The binder covers a patch of loops and short helical stretches on an SRPBCC family protein from Thermomonosporaceae. The patch is formed mainly by the C-terminal tail and a segment near the N-terminus, and it offers charged side chains, proline rings and exposed backbone. The binder is a 120-residue nanobody (VHH). All structures and binding effects described here are computed, and none has been tested experimentally.

Target sequence: MPQRTGPYTIVGEAVAYADAEVIFKHVAVAEAWNEWGSFPVRARRERAGEPTPNGVGAVRAIPPARERVVAYDPPRHYAYIALSGLPVREYRADVTLRPNGTKTLIRWEGRFEPRYPGTGPLLSAFLSRMLGSFARRVAHHSAHCEPGCPARLPNVL

Starting nanobody: EVQLVESGGGLVQPGGSLRLSCTTSTSIRDGSGMGWYRQAPGKQRELVASITSEGITYYADSMKGRFTISRDNARNTVFLEMNNLTTEDTAVYYCNALLVGGIEPAKDYWGQGTQVTVSS

The two are predicted to dock like this:
């Protein structure tokens, strides 16, 4: 069978019992990724975007990756591209938030081409699991977030 | 409709004390705890203290030993006792909580703020 050369599409979904704006803040504030994502290395914004610091053009370190924000439509849509740190090309992720009564549906969709031949299926499986974990973790945290989380500060959007 | 109402601010001399109160219109027994933030002119809003639904407290380093946060779940009220105040404590103090309101998902709520002014 011919080997798939890309692009690969990956999806993670979760349901959150939190308002879309609460969830969006947790995705958009790089420093909050340590709070919900259990990353061992500090996540941070390296460069501010414009007109809002966490918006389009912001560059973030979410180790091992560096990312640039390319779409910013709070509280419904956030997208970023990978600049480095993953064995992929043309990586883009889109996070969409759809309110439904007391819930918000989180859809974390990624697209990429593998950087190295033959690595696509394994990367797709790994990254799909990772996006599913991100969606579930941010969903749970957003409904239970304690004061002190960087995403709770006003004016972060 | 969920509301947070702060009270207890005012003018005090250095070394003085104040007690702030934050009362919610809905139960605070579930979900996240509540916190107090402050914002001085020209500065970013910063966390002062927080208390979980189980009574576990956190204080920013500069407030340790001077401020005490507590809660009264029966009255849906959180308190901040501030002692040994200095002019650097002058700010608007805001109550913050992540609360569930009726059929709505969890939302982040802020009060309107109460002014604390420490001046001779």
């Amino acid at each position: 069978m011919p080997q798939r050369t890309g692009p690969y599409t990956i999806v993670g979904e979760a349901v959150a019992y939190a308002d879309a704006e609460v969830i969006f803040k947790h995705v958009a504030v790089a420093e909050a990724w340590n709070e919900w994502g259990s990353f061992p290395v500090r996540a941070r914004r390296e460069r501010a975007g414009e007109p809002t610091p966490n918006g389009v053009g912001a560059v973030r370190a979410i180790p091992p990756a560096r990312e640039r924000v390319v779409a910013y439509d709070p509280p419904r849509h956030y997208a970023y591209i990978a600049l480095s740190g993953l064995p992929v090309r043309e990586y883009r992720a889109d996070v969409t938030l759809r309110p439904n009564g007391t819930k918000t549906l989180i859809r974390w969709e990624g697209r990429f081409e593998p950087r190295y031949p033959g690595t696509g299926p394994l990367l797709s499986a790994f990254l799909s699991r990772m996006l599913g974990s991100f969606a579930r973790r941010v969903a749970h945290h957003s409904a239970h977030c304690e004061p002190g989380c960087p995403a709770r500060l006003p004016n972060v959007l | 409709e969920v509301q947070l109402v702060e009270s207890g601010g005012g003018l005090v001399q250095p070394g003085g004390s104040l007690r702030l109160s934050c009362t919610t219109s809905t139960s605070i027994r579930d979900g996240s705890g509540m916190g107090w933030y402050r914002q001085a002119p020209g500065k970013q809003r910063e966390l002062v203290a927080s208390i979980t639904s189980e009574g576990i407290t956190y204080y920013a380093d500069s407030m340790k030993g001077r401020f005490t946060i507590s809660r009264d779940n029966a009255r849906n009220t959180v308190f901040l006792e501030m002692n040994n105040l200095t002019t650097e404590d002058t700010a608007v103090y805001y109550c913050n909580a992540l609360l569930v309101g009726g059929i709505e998902p969890a939302k982040d709520y802020w009060g309107q703020g109460t002014q604390v002014t420490v001046s001779s």

Numbering is sequential along each chain and follows no antibody scheme. At the start, the nanobody's CDR3 lies against target Tyr17 to Asp19, Thr102, His144, Cys145 and Arg152, while framework and CDR2 residues cover target Pro147, Gly148, Leu153 and Pro154. Each step edits the best design so far and is compared with it.

## Step 1: position 106

Upon p.Ala106Phe, the complex is predicted to form far less readily. Binder Ala106 makes backbone hydrogen bonds with target Tyr17 and Asp19 and rests against Ala18. The variant cannot be placed reliably on the target, possibly because a phenyl ring does not fit where the two backbones pair. The edit is dropped.

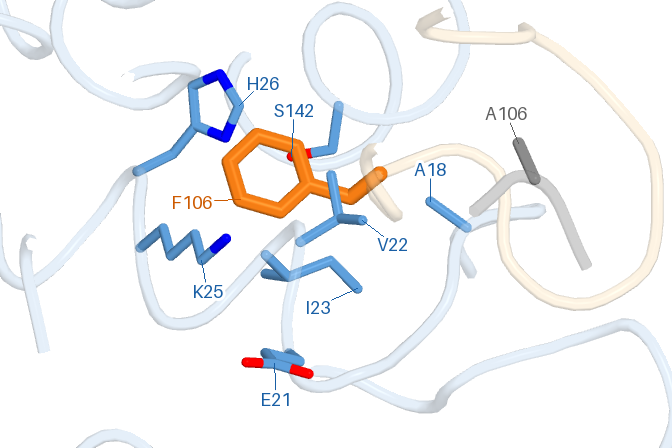
The p.Ala106Phe variant is overlaid on the earlier pose, with the old side chain gray, the new one orange and target residues, including Ala18, Val22 and Lys25, blue. These views use one predicted model apiece and draw its polar contacts as dashes; the text follows the consensus of the predictions, so the two can differ.

## Step 2: positions 33 and 96

In the variant with p.Gly33Pro and p.Asn96Ser, modeled binding is much weaker than in the best design so far. Binder Gly33 in CDR1 grazes target Glu146 and Pro147, and binder Asn96 in CDR3 hydrogen-bonds to target Arg152. No dependable pose emerges. Proline may strain the loop, or serine may fall short of the arginine; neither edit is kept.

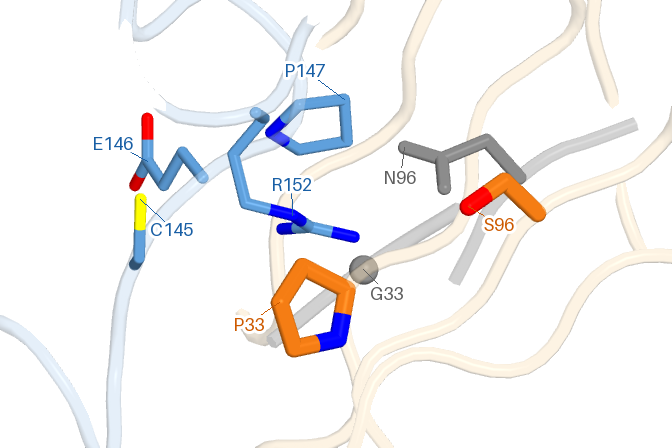
The edits p.Gly33Pro and p.Asn96Ser are shown with target Cys145, Glu146, Pro147 and Arg152.

## Step 3: positions 33 and 56

With p.Gly33Ala and p.Ile56Phe, the predicted grip on the target loosens. The first edit adds a methyl group near target Glu146 and Pro147, and the second enlarges a CDR2 residue that has no lasting target contact. The variant's placement is uncertain, so contacts cannot explain the loss. Both edits are discarded.

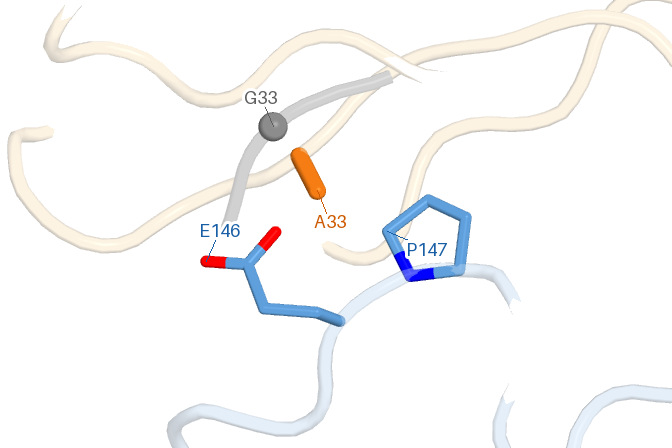
The p.Gly33Ala edit is overlaid on the earlier pose beside target Glu146 and Pro147.

## Step 4: positions 103 and 106

Following p.Ile103Phe and p.Ala106Ser, computed binding is reduced. Binder Ile103 in CDR3 only brushes target Thr102, whereas binder Ala106 pairs with the target backbone. A hydroxyl may be poorly accommodated in that close fit, but the pose is unresolved and the phenylalanine could also contribute. The starting design stands.

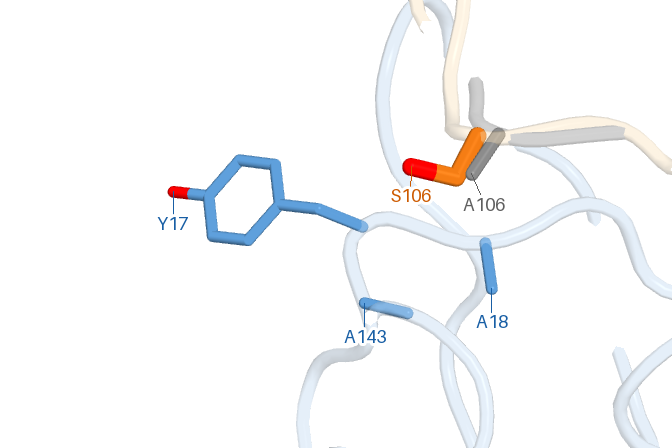
The p.Ala106Ser edit appears with target Tyr17, Ala18 and Ala143.

## Step 5: position 98

Upon p.Leu98Ile, the complex is expected to form less readily. Binder Leu98 in CDR3 lies against target His144 and Cys145. Isoleucine keeps Cys145 but exchanges His144 for Arg152, and binder Thr52 gains contact with target Glu146. Since the two side chains are similarly hydrophobic, shape probably matters here. Leucine is retained.

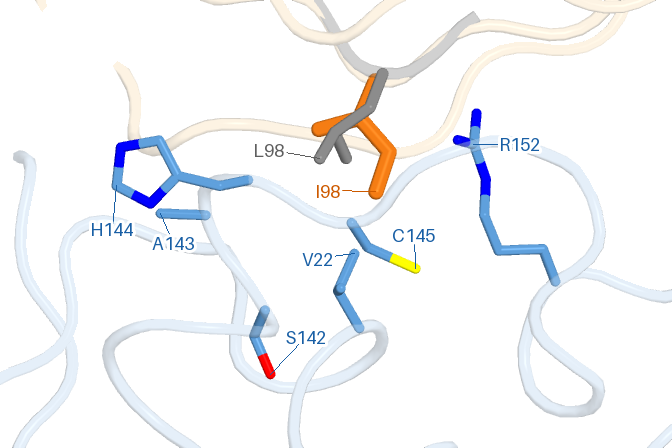
The p.Leu98Ile edit is shown with target residues including His144, Cys145 and Arg152.

## Step 6: positions 34 and 108

In the variant with p.Met34Leu and p.Asp108Leu, the predicted association is far weaker. Binder Met34 in CDR1 scarcely reaches target Pro147, while binder Asp108 in CDR3 forms a salt bridge with target Arg152. The variant has no reliable pose. Leucine cannot form that bridge, although the edit at 34 may share responsibility. Neither is carried forward.

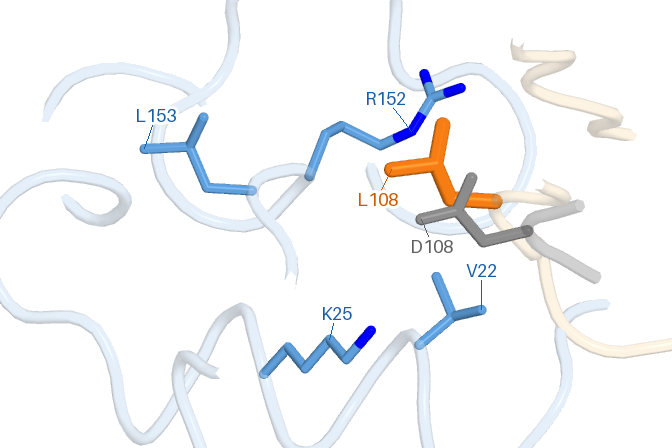
The p.Asp108Leu edit is overlaid on the earlier pose near target Val22, Lys25, Arg152 and Leu153.

## Step 7: positions 103 and 106

With p.Ile103Phe and p.Ala106Pro, the modeled grip loosens sharply, and no clear pose remains. This variant differs from that of step 4 only at binder position 106, so proline accounts for the larger loss. It lacks the amide hydrogen that alanine can offer in backbone pairing with target Tyr17 and Asp19, which is a likely cause. Both edits are dropped.

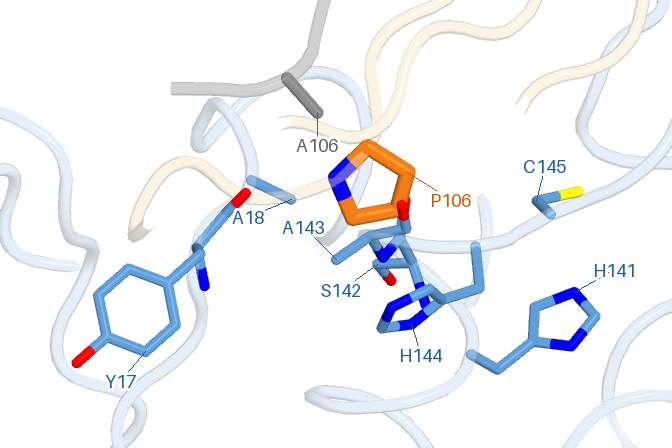
The p.Ala106Pro edit is overlaid on the earlier pose near target Tyr17, Ala18 and His141 to Cys145.

## Step 8: position 106

Following p.Ala106Gly, predicted binding is greatly reduced, and the nanobody's position becomes uncertain. Glycine can still make backbone hydrogen bonds, but it adds flexibility and removes the methyl group next to target Ala18. Smallness alone therefore seems insufficient, and alanine stays.

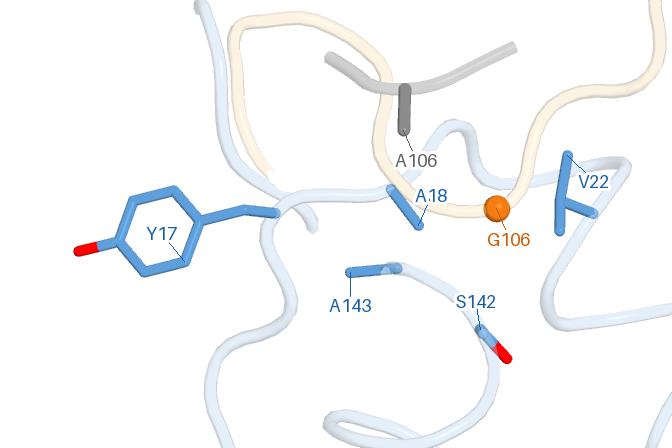
The p.Ala106Gly variant is overlaid on the earlier pose near target Tyr17, Ala18 and Ala143.

## Step 9: position 106

Upon p.Ala106Ile, the complex is predicted to form much less readily. No trustworthy pose is found, but a branched side chain plausibly crowds the pairing with target Tyr17 and Asp19. Together with the earlier edits, this suggests a site sized for a methyl group. The edit is not kept.

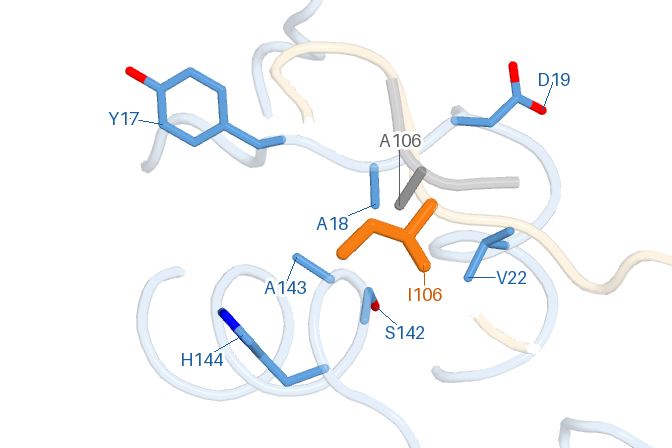
The p.Ala106Ile variant is overlaid on the earlier pose near target Tyr17, Asp19, Val22 and Ala143.

## Step 10: positions 96 and 103

In the variant with p.Asn96Asp and p.Ile103Asp, computed binding is stronger than in the best design so far. At binder position 96, the hydrogen bond to target Arg152 becomes a salt bridge, adding charge attraction with little change in shape. Binder Asp103 only skims target Gly101 and Thr102. The bridge is a plausible explanation, but neither edit is tested alone. Both are carried forward.

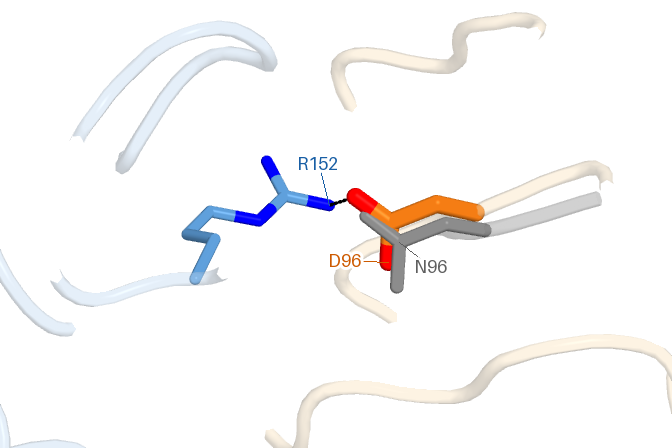
The p.Asn96Asp edit is shown with target Arg152.

## Step 11: positions 103 and 108

With p.Asp103Glu and p.Asp108Glu, the predicted grip loosens greatly. The nanobody adopts a different pose, in which its Glu103 loses the light contact with target Gly101 and Thr102, and its Glu108 pairs with target Lys103 instead of Arg152. Both charges are preserved, so length appears to matter at one position or both. The aspartates remain.

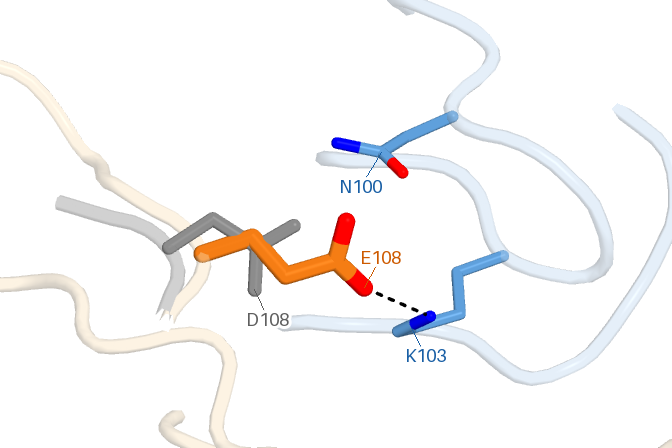
The p.Asp108Glu edit is shown near target Asn100 and Lys103, with the previous binder overlaid on the new pose.

## Step 12: position 33

Following p.Gly33Arg, modeled binding is enhanced. Glycine makes only glancing contacts with the target's tail. Arginine lies along target His144 and Glu146, hydrogen-bonds to the His144 backbone and forms a salt bridge with Glu146, while its own backbone hydrogen-bonds to target Arg152. Its reach and positive charge appear to suit this acidic loop. Elsewhere, binder Asp108 switches its salt bridge from target Arg152 to Lys25, and binder Leu98 loses contact with target Ala143. The edit joins the best design so far.

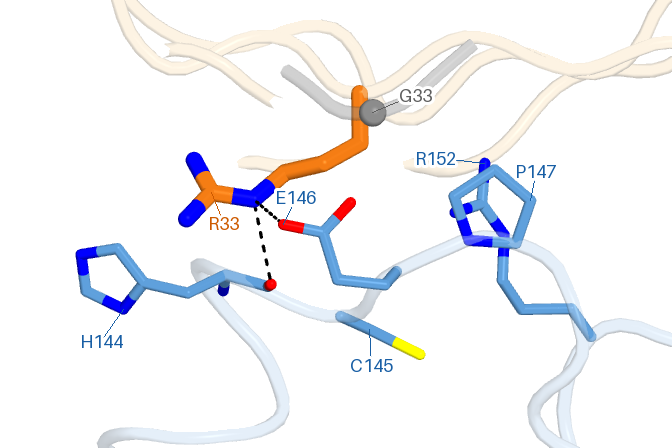
The p.Gly33Arg edit appears with target His144 to Pro147 and Arg152.

## Step 13: positions 96 and 98

Upon p.Asp96Glu and p.Leu98Asp, the complex is expected to form far less readily, and its geometry is unresolved. The longer acid may misalign the salt bridge to target Arg152, and aspartate puts a charge where leucine provides nonpolar contact with target His144 and Cys145. Either could be responsible, and both edits are discarded.

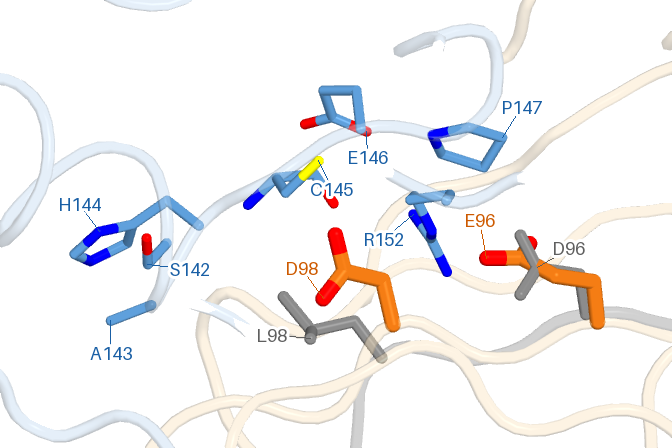
The edits p.Asp96Glu and p.Leu98Asp are overlaid on the earlier pose near target His144, Cys145 and Arg152.

## Step 14: position 52

In the p.Thr52Leu variant, predicted binding is weaker. Binder Thr52 in CDR2 rests against target Glu146, and leucine reaches Pro147 as well. Binder Lys107 gains salt bridges with target Asp19 and Glu21, while binder Ala106 loses its contact with target Ala143. These changes, mostly gains, do not readily explain the outcome. Threonine is kept.

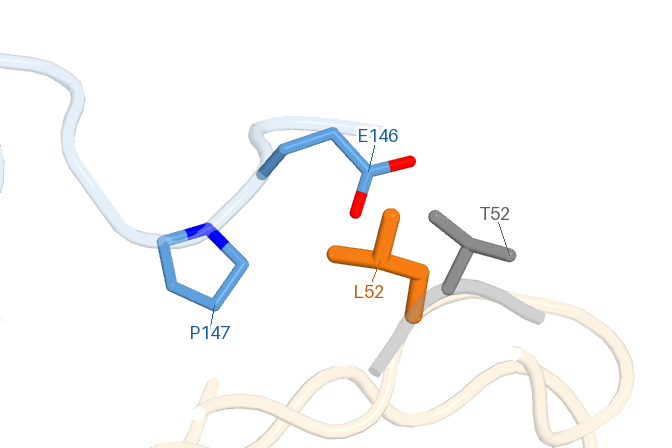
The p.Thr52Leu edit is shown with target Glu146 and Pro147.

## Step 15: positions 98 and 106

With p.Leu98Phe and p.Ala106Gly, the computed grip becomes far looser. Binder Phe98 meets target Val22 and Ala143 in place of His144 and Cys145. Binder Gly106 keeps the backbone hydrogen bonds but loses the packing against target Ala18 and Ala143. Glycine alone is very costly in step 8, so the phenylalanine's share is unclear. Neither edit is retained.

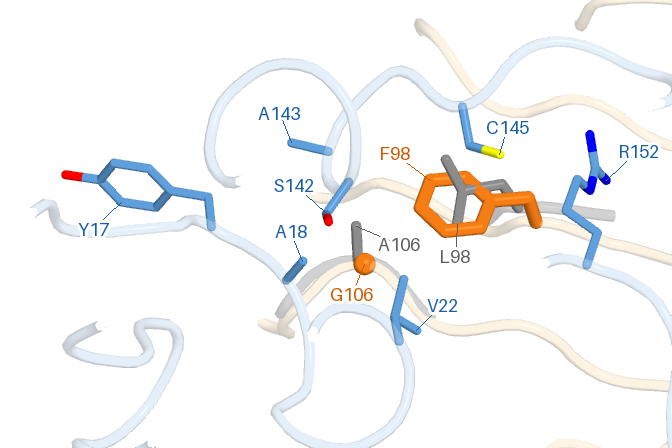
The edits p.Leu98Phe and p.Ala106Gly appear with target residues including Ala18, Val22, Ala143 and Cys145.

## Step 16: position 98

Following p.Leu98Tyr, predicted binding is sharply reduced. Tyrosine keeps target Cys145, loses His144, reaches Val22 and Arg152, and hydrogen-bonds to the Ser142 backbone. Binder Arg45 and Leu47 gain contacts with target Leu153 and Gly148, respectively. However, binder Arg33 loses its hydrogen bond to target His144 and its packing against His144 and Glu146, suggesting that the ring is accommodated at a neighbor's expense. Leucine stays.

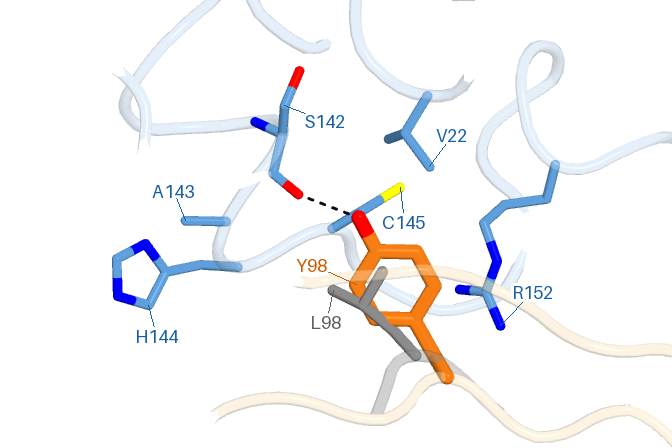
The p.Leu98Tyr edit is shown with target Val22, Ser142 to Cys145 and Arg152.

## Step 17: position 35

Upon p.Gly35Asp, the modeled complex forms much less readily. Binder Gly35 in CDR1 sits just within reach of target Pro147. The variant cannot be positioned with confidence, perhaps because a carboxylate finds neither room nor enough water beside that nonpolar ring. The edit is dropped.

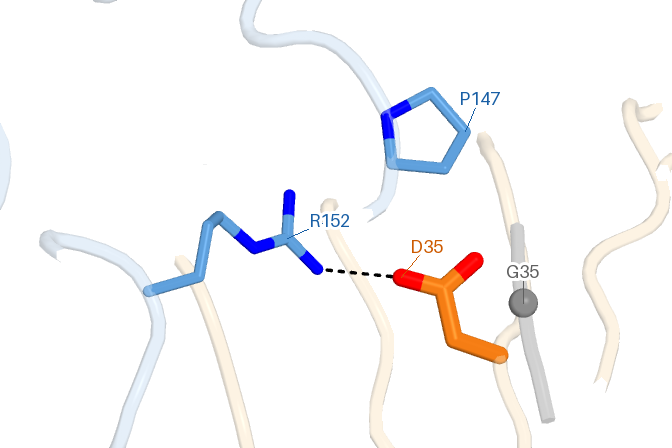
The p.Gly35Asp edit appears with target Pro147 and Arg152.

## Step 18: position 108

In the p.Asp108Tyr variant, the predicted association is far weaker than in the best design so far. Tyrosine gives up the salt bridge with target Lys25 and lies against Val22, His26, Cys145 and Arg152. Binder Arg33 also loses its backbone hydrogen bond to target Arg152, and binder Ala106 loses contact with target Ala143. The aromatic packing apparently fails to compensate, and aspartate is retained.

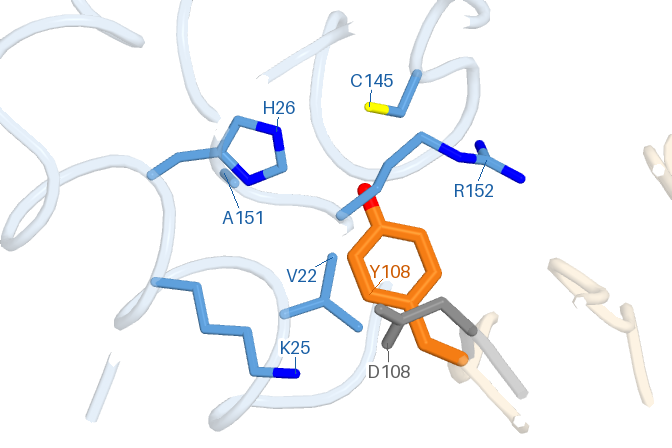
The p.Asp108Tyr edit is shown with target residues including Val22, Lys25, His26 and Arg152.

## The resulting design

The best design overall comes from step 12 and carries p.Gly33Arg, p.Asn96Asp and p.Ile103Asp. It is predicted to bind far more strongly than the starting nanobody, and its interface is modeled with confidence.

Final nanobody: EVQLVESGGGLVQPGGSLRLSCTTSTSIRDGSRMGWYRQAPGKQRELVASITSEGITYYADSMKGRFTISRDNARNTVFLEMNNLTTEDTAVYYCDALLVGGDEPAKDYWGQGTQVTVSS

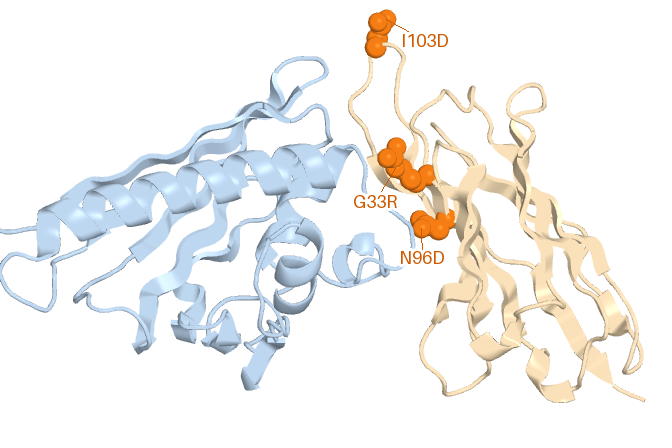
The final complex is shown with the target pale blue, the binder pale orange and the side chains that differ from the start as orange spheres.

The predictions favor a binder that complements the target's charges: arginine at binder position 33 for target Glu146 and the His144 backbone, aspartate at 96 for target Arg152, and aspartate at 108 for target Lys25. Binder Asp103 lies at the edge of the interface, and its contribution is not separated from that of Asp96.

They also favor closely fitting nonpolar side chains. Binder Ala106 pairs with the backbone of target Tyr17 and Asp19 while resting against Ala18 and Ala143, and binder Leu98 covers target His144 and Cys145. Binder Thr52 is preferred to leucine beside target Glu146. Binder Tyr37, Arg45, Leu47, Ser50 and Trp110 hold the target's tail, and binder Pro105 and Lys107 lie against target Asp19, although no step tests alternatives to these.

The predictions argue against anything larger or smaller than alanine at binder position 106, isoleucine or tyrosine at 98, aspartate at 35, and loss of the acid at 108. On this surface, they give little reason to add bulk for new contacts when it disturbs existing hydrogen bonds, salt bridges or close packing.